# Nanobody changes against an Abi family protein

Target, an Abi family protein from Pseudomonadota: MTSTKLPELDASSLSHVVATLTRPRLSKYLRVTRNNAQQALRLYVLNTKVSAAVMTDLHYIEVALRNKFDRELAAKFGHEWFKDAGFLALVDGRSHAILLKAQKDAAKHWPKGKALPSGKVIAELTFGFWLQLTDSKLEHKLWVPCLHKAFAPRKAPKRAIFNQQLEKLRQLRNRVAHHEPIFHLDLLDAHHRIFEVGQLLCPTTARVMDQTSTVQRQVMGLTKYCKRRGL

Starting nanobody, numbered sequentially along the chain: QVQLQESGGGLVQPGGSLRLSCAASGSTISDYTMGWYRQAPGKQREQVATINVVGFSEYADSVKGRFTISRDNAKNTVYLQMNSLKPEDTAVYYCNAKLFPSPSRVYESWGQGTQVTVSS

The two are predicted to dock like this:
């Protein structure tokens, strides 16, 4: 059932790995394990496993959010909504700069002389861009007239609640992307939140996530390890 | 489902201490994420502290360094040690238990609450 194999290194090998990963990167793990480098390395490995599992599930959320919001923006402002004057009037100069950069970056990888598909531009926009479209300042300008339709035919969540859920997922995603520790967080609650957001965006995609996710298994392995070591 | 009963609330002067207890029955709490929440009159219920199944805790910024959550799985009880109490800590304190059998399912239980009043 649990298949995570944990390293067991002699003192010399352990010293080399600690030197490579560095004590600053290992600091949280060393503190929790009271400077036991072997236990700190094992906890580090378990953290990497659960982080990879979380990032895999978050991938579905990022793609679903992007495509659902792109569809609604395209319906209201056209397939190149990121150039549309009506849309640009709703968002600030930071958003303008992000959209210009996305267009330049997409064009860099596209053959000259061929029309750049809007999908290539959309693909350059990060999770944070889509999240900011749910900001309170855009509730009456964008959520009410447009983005809430992304959830149809199901009832849309309240904008503020959905924004809070996405912000928590962005924070988690950022910790994972920067290789920061997550082992100390309430990972089962975080996993439930990922599923809830997935369910709101696309119930069928959420079912695929539920069937394929390894987060719960990795959290169980982490929990078992920590309980055995009195951490 | 688990049933939760808080105790240990009361009236205390600023700077004082209280220890809240949350006794669980109906199920063991060893697989539950346990927490303390509080609600002052006219305000939304807010998270104060949580402790996961491993024993790692998280705290609201307003209580860090003053409050400590702990769990005793053998006694099926969760505690909140509250030190250096301030008038703004005045609220009804609620125990919470969450079990996640799968990502799609959560079983959540709340106690009835215990009043904490901090006044001179």
């Amino acid at each position: 059932m649990t298949s995570t194999k944990l390293p067991e290194l002699d003192a010399s090998s352990l010293s080399h790995v600690v030197a490579t990963l560095t004590r600053p990167r290992l600091s949280k793990y060393l503190r929790v394990t009271r400077n036991n480098a072997q236990q700190a390395l094992r906890l580090y490995v378990l953290n990497t496993k659960v982080s990879a599992a979380v990032m895999t599930d978050l991938h579905y959320i990022e793609v679903a959010l992007r495509n659902k919001f792109d569809r609604e923006l395209a319906a209201k402002f056209g397939h190149e909504w990121f150039k549309d004057a009506g849309f640009l009037a709703l968002v600030d100069g930071r958003s303008h700069a992000i959209l210009l950069k996305a267009q330049k970056d997409a064009a860099k990888h596209w053959p000259k002389g061929k029309a750049l598909p809007s999908g290539k531009v959309i693909a350059e926009l990060t999770f944070g861009f889509w999240l900011q479209l749910t900001d309170s300042k855009l509730e009456h300008k964008l959520w009410v007239p447009c983005l809430h339709k992304a959830f149809a035919p199901r009832k849309a969540p309240k904008r503020a609640i959905f924004n809070q859920q996405l912000e928590k997922l962005r924070q988690l995603r950022n910790r994972v992307a920067h290789h920061e520790p997550i082992f100390h967080l309430d990972l089962l609650d975080a996993h439930h939140r990922i599923f809830e957001v997935g369910q709101l965006l696309c119930p069928t995609t959420a079912r695929v996530m539920d069937q394929t996710s390894t987060v719960q298994r990795q959290v169980m392995g982490l929990t078992k390890y920590c309980k055995r070591r009195g951490l | 489902q688990v049933q939760l009963q808080e105790s240990g609330g009361g009236l205390v002067q600023p700077g004082g201490s209280l220890r809240l207890s949350c006794a669980a029955s109906g199920s063991t709490i060893s697989d539950y994420t346990m927490g303390w929440y509080r609600q002052a009159p006219g305000k939304q219920r807010e998270q104060v502290a949580t402790i996961n199944v491993v024993g790692f805790s998280e705290y609201a910024d307003s209580v860090k360094g003053r409050f400590t959550i702990s769990r005793d799985n053998a006694k099926n009880t969760v505690y909140l040690q509250m030190n250096s109490l301030k008038p703004e800590d005045t609220a009804v304190y609620y125990c919470n238990a969450k079990l996640f059998p799968s990502p799609s399912r959560v079983y959540e239980s709340w106690g009835q609450g215990t009043q904490v009043t901090v006044s001179s």

All structures and outcomes below were computed, and none was confirmed by experiment.

## 1. V53W

Binder V53, in CDR2, only grazed target T223 and K227. The complex bearing V53W was predicted to be far looser than with the parent sequence, which was retained. No reliable binding pose emerged, perhaps because tryptophan was too bulky to fit against this target helix.

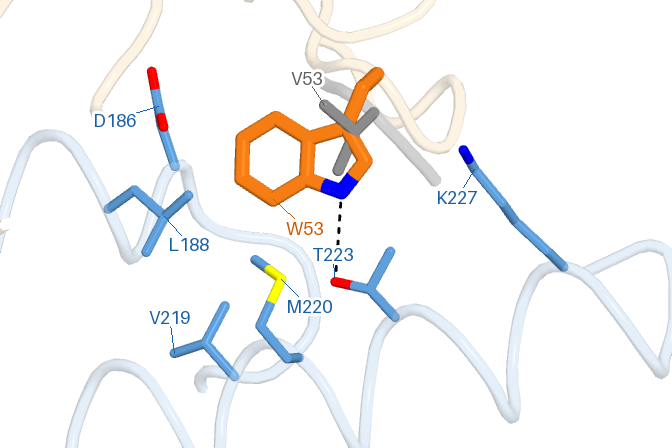
V53W near target L188, T223 and K227, with the old side chain gray, the new one orange and target residues blue. Only one of the repeated predictions is pictured each time, with dashes for its possible hydrogen bonds; the text follows the consensus of the predictions, so the two can differ.

## 2. V53D and F100V

This candidate changed the same valine along with CDR3 residue F100, which lay against target L188, D189 and H192. Under V53D and F100V, interaction was predicted to be strongly disfavoured, and both were dropped. The binder could not be placed with confidence. Burying a charge, losing the aromatic ring, or both may have been responsible.

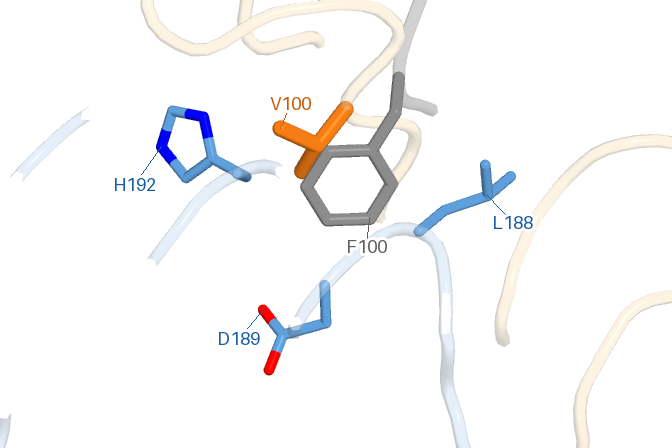
F100V laid onto the parent sequence's pose, with target L188, D189 and H192.

## 3. F100Y and S104R

In CDR3, F100 also hydrogen-bonded through its backbone to target Q216, while S104 rested on target F195. The predicted consequence for complex formation was a gain, and this candidate became the parent sequence. Y100 kept the ring's packing and hydrogen-bonded to target D189, although the Q216 bond was absent. R104 still met F195 and reached target D210 with a salt bridge. Either new polar contact could have helped.

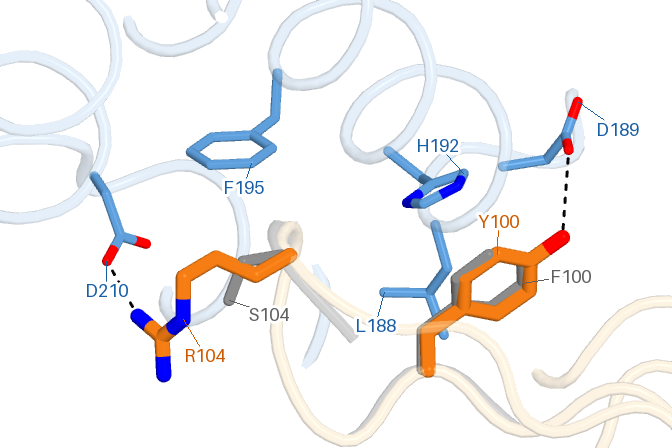
F100Y and S104R with target L188, D189, H192, F195 and D210.

## 4. P103I and R104K

Binder P103 sat against target H191 and F195, next to the bridge between R104 and target D210. The complex bearing P103I and R104K was modelled as looser, so neither was kept. I103 preserved the proline's contacts, K104 retained the salt bridge but no longer packed against D210, and new contacts appeared elsewhere. These shifts did not clearly explain the loss.

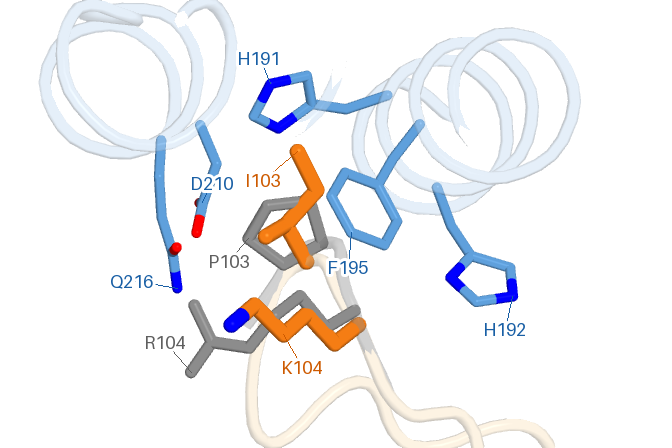
P103I and R104K with target H191, H192, F195 and D210.

## 5. V54A

CDR2 residue V54 touched target T223 and C226. Under V54A, interaction was predicted to be favoured, and the change entered the parent sequence. Alanine reached the same residues, while binder N52 gained a hydrogen bond to the backbone of target F183. The smaller side chain may have let the loop settle more comfortably against the helix.

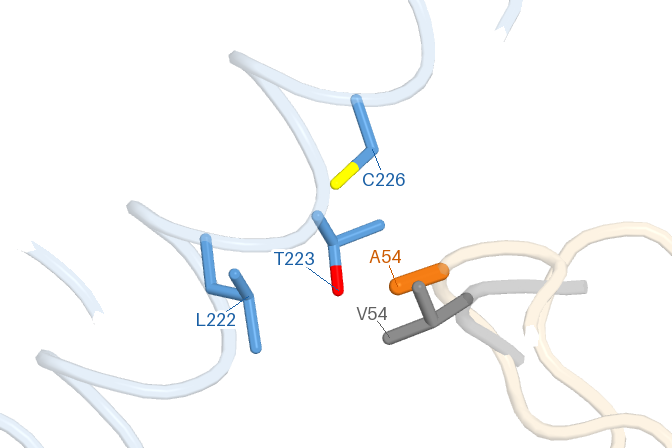
V54A with target L222, T223 and C226.

## 6. V53I and P103G

Binder V53 now leaned on target L188 and T223, and P103 still met target H191 and F195. The computed effect on binding was a gain, and both changes were carried forward. I53 extended the valine's packing to target M220. G103 gave up the proline's packing but hydrogen-bonded through its backbone to target Q216 as well as H192. Better hydrophobic filling or a freer CDR3 backbone could each have contributed.

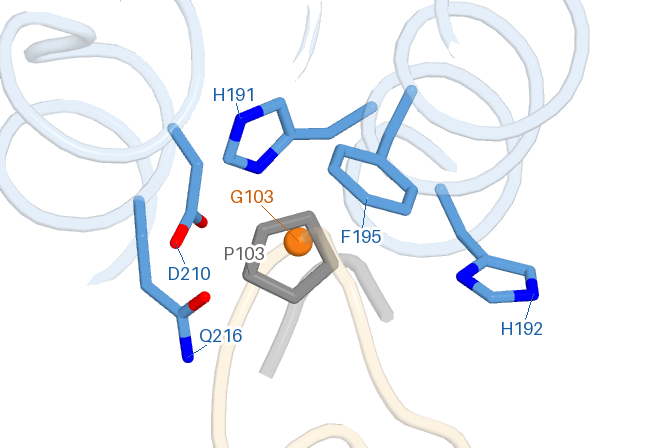
P103G with target H191, H192, F195 and Q216.

## 7. P101L and S102Q

CDR3 residues P101 and S102 made only glancing contact with target Q216. The complex bearing P101L and S102Q was predicted to be much looser, and the parent sequence stood. Neither new residue held a consistent contact. Binder R104 picked up target H191 and H192, but Y100 and G103 lost backbone bonds to target Q216 and H192, respectively. The loop probably rearranged, suggesting that the original pair helped set its shape.

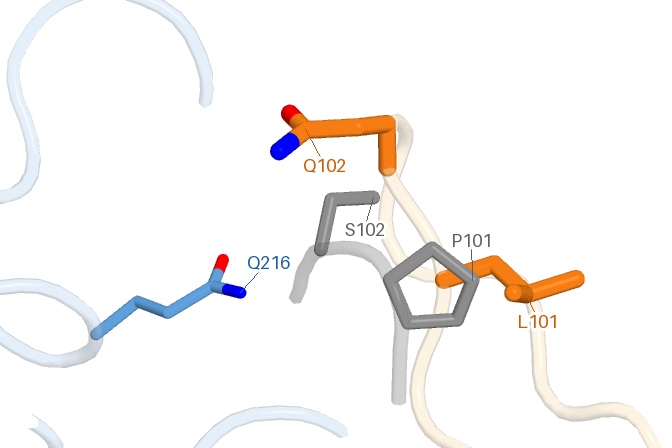
P101L and S102Q with target Q216.

## 8. S30R and F56S

The backbone of CDR1 residue S30 hydrogen-bonded to target K227, and F56 in CDR2 nestled among target V32, F183, H184 and C226. Under S30R and F56S, modelled interaction was heavily disfavoured, and the pair was discarded. R30 found no lasting partner, S56 merely brushed H184, and binder A54 lost its packing. Removing the ring was a plausible cause, although arginine near K227 could also have added charge repulsion.

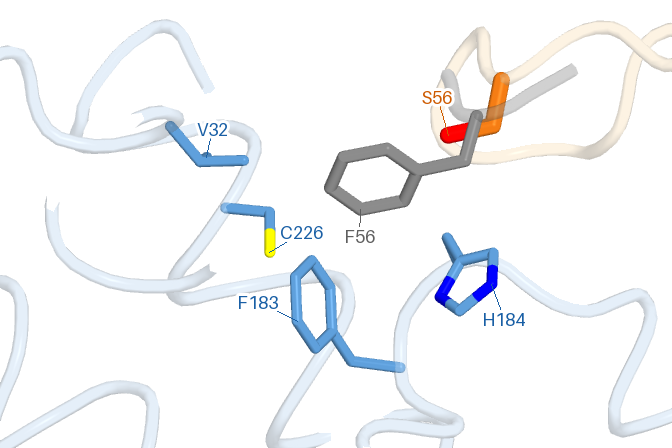
F56S with target V32, F183, H184 and C226.

## 9. R104S

Binder R104, which lay on target F195 and paired with target D210, was returned to serine. This made no appreciable difference to predicted complex formation, and the parent sequence kept arginine. S104 still touched F195 and hydrogen-bonded to D210, though some contacts elsewhere lapsed. The salt bridge thus seemed dispensable in this background, perhaps because the hydroxyl could serve the same partner.

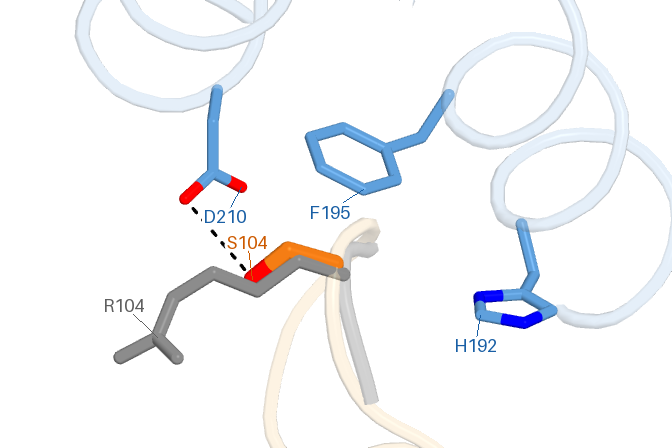
R104S with target H192, F195 and D210.

## 10. R105K

CDR3 residue R105 only skimmed target H192. The complex bearing R105K was predicted to be about as tight as before, and the change was not adopted. Lysine made the same marginal contact, as might be expected of a charge-preserving swap at the edge of an interface.

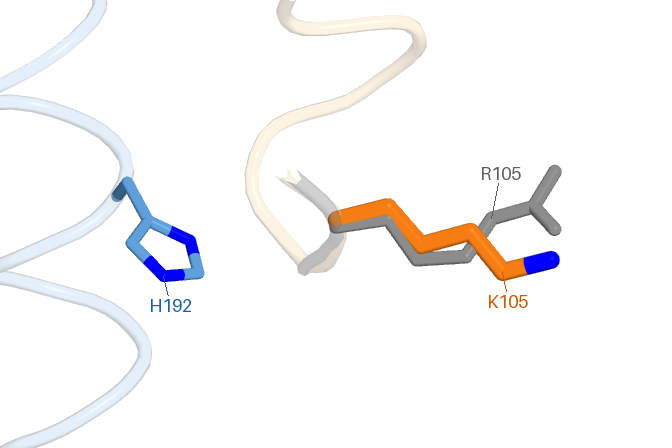
R105K with target H192.

## 11. N52Q and G103Y

CDR2 residue N52 hydrogen-bonded to the backbone of target L185, while G103 used its own backbone to engage target H192 and Q216. Under N52Q and G103Y, interaction was computed to be disfavoured, so the parent sequence remained. Q52 bonded to the backbone of target H184 instead, and Y103 spread across target H191, F195 and D210. However, CDR1 lost its bonds to target K227, and I53 left target L188. The larger side chains may have made local contacts at the expense of the overall fit.

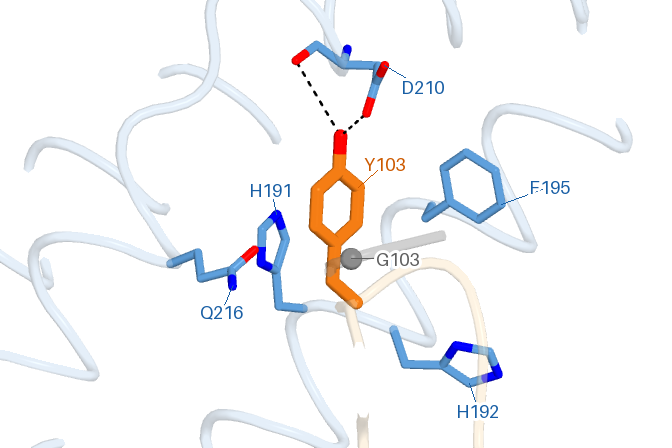
G103Y with target H191, H192, F195 and D210.

## 12. K98H and R104Y

In CDR3, K98 lay just within reach of target D189, and R104 engaged target F195 and D210. The predicted consequence for binding was a large loss, and neither change was retained. H98 hydrogen-bonded to target D186, while Y104 touched D210 without the salt bridge or the F195 contact. Removing both positive charges near target aspartates may have hurt. Since serine had been tolerated at 104, though, lost charge there was unlikely to be the whole explanation.

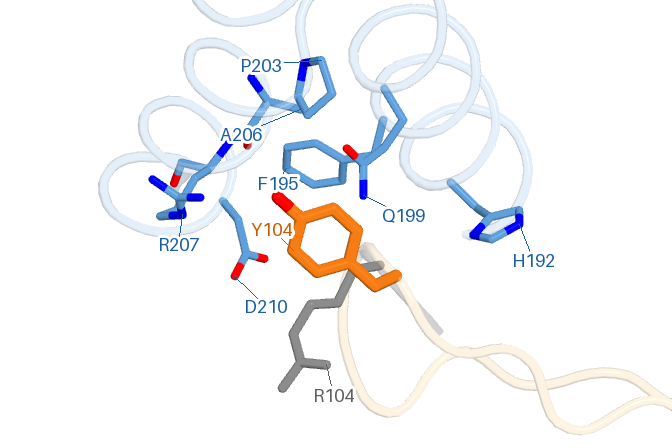
R104Y with target H192, F195, R207 and D210.

## 13. S30W

Binder S30 contacted target K227 through a backbone hydrogen bond. The complex bearing S30W was modelled as essentially no different in strength, and serine stayed. W30 kept that bond and laid its ring against the lysine. The extra packing apparently added little, possibly because the site was exposed to solvent.

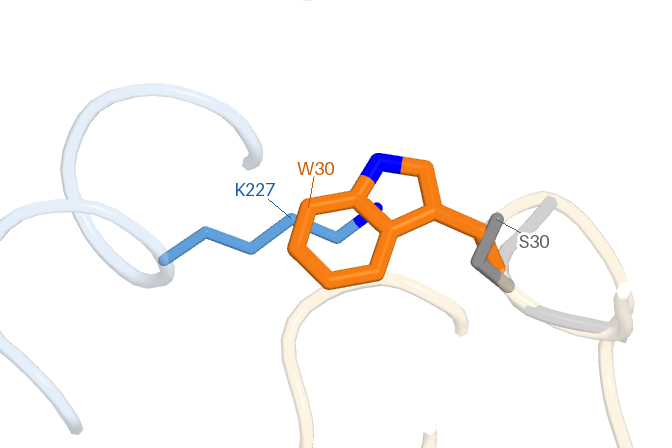
S30W with target K227.

## 14. N52T

Binder N52, still bonded to the backbone of target L185, was this time changed alone. Under N52T, predicted interaction was favoured, and the candidate became the parent sequence. T52 rested against target D186 in place of that bond, and the salt bridge from binder D31 to target K227 disappeared. The contacts offered no clear reason for the gain, though a compact, branched side chain may have suited the loop.

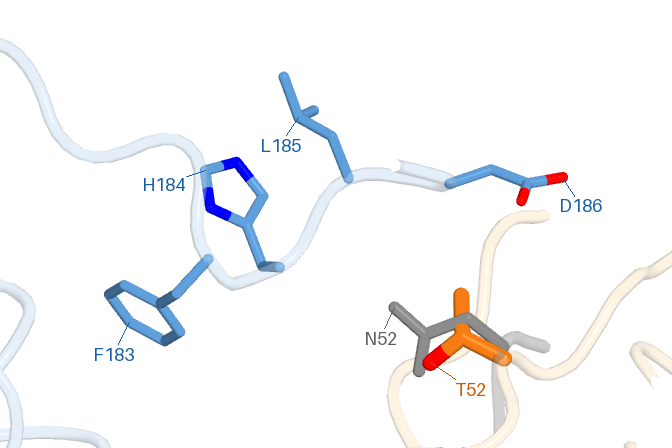
N52T with target F183, H184, L185 and D186.

## 15. F56Q and V106D

Binder F56 occupied the patch around target F183 and C226, and V106 in CDR3 leaned on target H192. The computed effect on complex formation was a severe loss, leaving the parent sequence unchanged. No dependable pose was found. Both changes replaced hydrophobic contact residues with polar ones, so either could have undermined the packing.

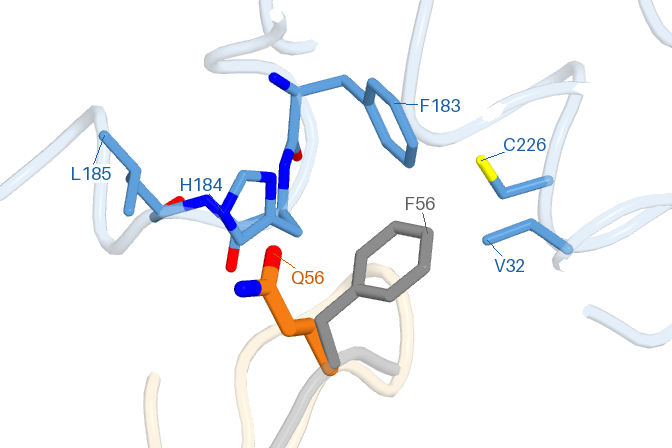
F56Q laid onto the parent sequence's pose, with target V32, F183, H184 and C226.

## 16. F56Y and Y100F

This candidate added a hydroxyl to binder F56, beside target V32, F183, H184 and C226, and removed one from Y100, beside target L188, D189 and H192. The resulting complex was predicted to be looser, and both changes were set aside. Y56 no longer reached V32, whereas F100 kept all the contacts that tyrosine then made. This hinted that a hydroxyl fitted poorly at 56, but the changes were not tested separately.

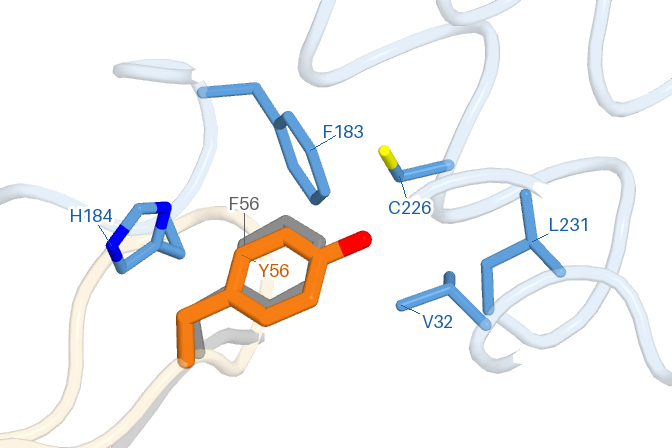
F56Y with target V32, F183, H184 and C226.

## The final design

Candidate 14 was the best overall, with far stronger predicted binding than the starting nanobody and a confidently modelled interface. It carried N52T, V53I, V54A, F100Y, P103G and S104R.

Final sequence: QVQLQESGGGLVQPGGSLRLSCAASGSTISDYTMGWYRQAPGKQREQVATITIAGFSEYADSVKGRFTISRDNAKNTVYLQMNSLKPEDTAVYYCNAKLYPSGRRVYESWGQGTQVTVSS

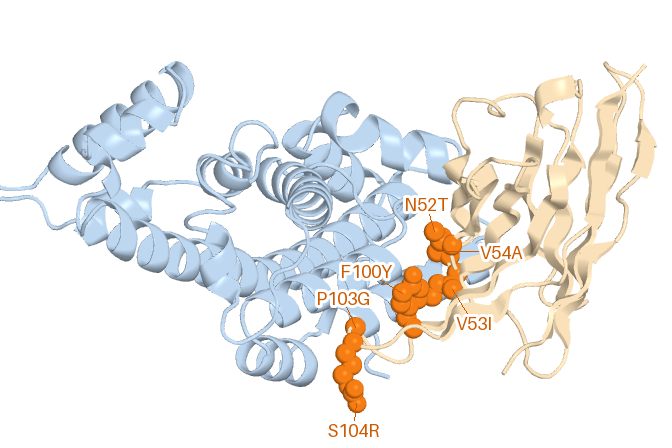
The whole final complex, with the target pale blue, the binder pale orange and side chains that differ from the start as orange spheres.

## What the predictions favoured

CDR2 and CDR3 carried the interface. In CDR2, the predictions favoured compact residues at 52 and 54, where threonine and alanine each helped alone. The best design also had a medium aliphatic side chain at 53 against target L188, M220 and T223, and phenylalanine at 56 against target V32, F183, H184 and C226.

In CDR3, the favoured arrangement placed an aromatic ring at 100 on target L188, D189 and H192, preserved P101 and S102, and used glycine at 103 and valine at 106 to meet target H192. Either arginine or serine at 104 could engage target F195 and D210. Binder positions 30 and 105 tolerated the single changes tried, without benefit.

The predictions argued against great bulk at 53. With less certainty, because the changes came in pairs, they also discouraged polar replacements at 53, 56 and 106, removing the ring at 100, large side chains at 103, altering 101 and 102, and combining histidine at 98 with tyrosine at 104. Added contacts did not reliably improve predicted binding, which seemed to depend on both loops fitting the target together.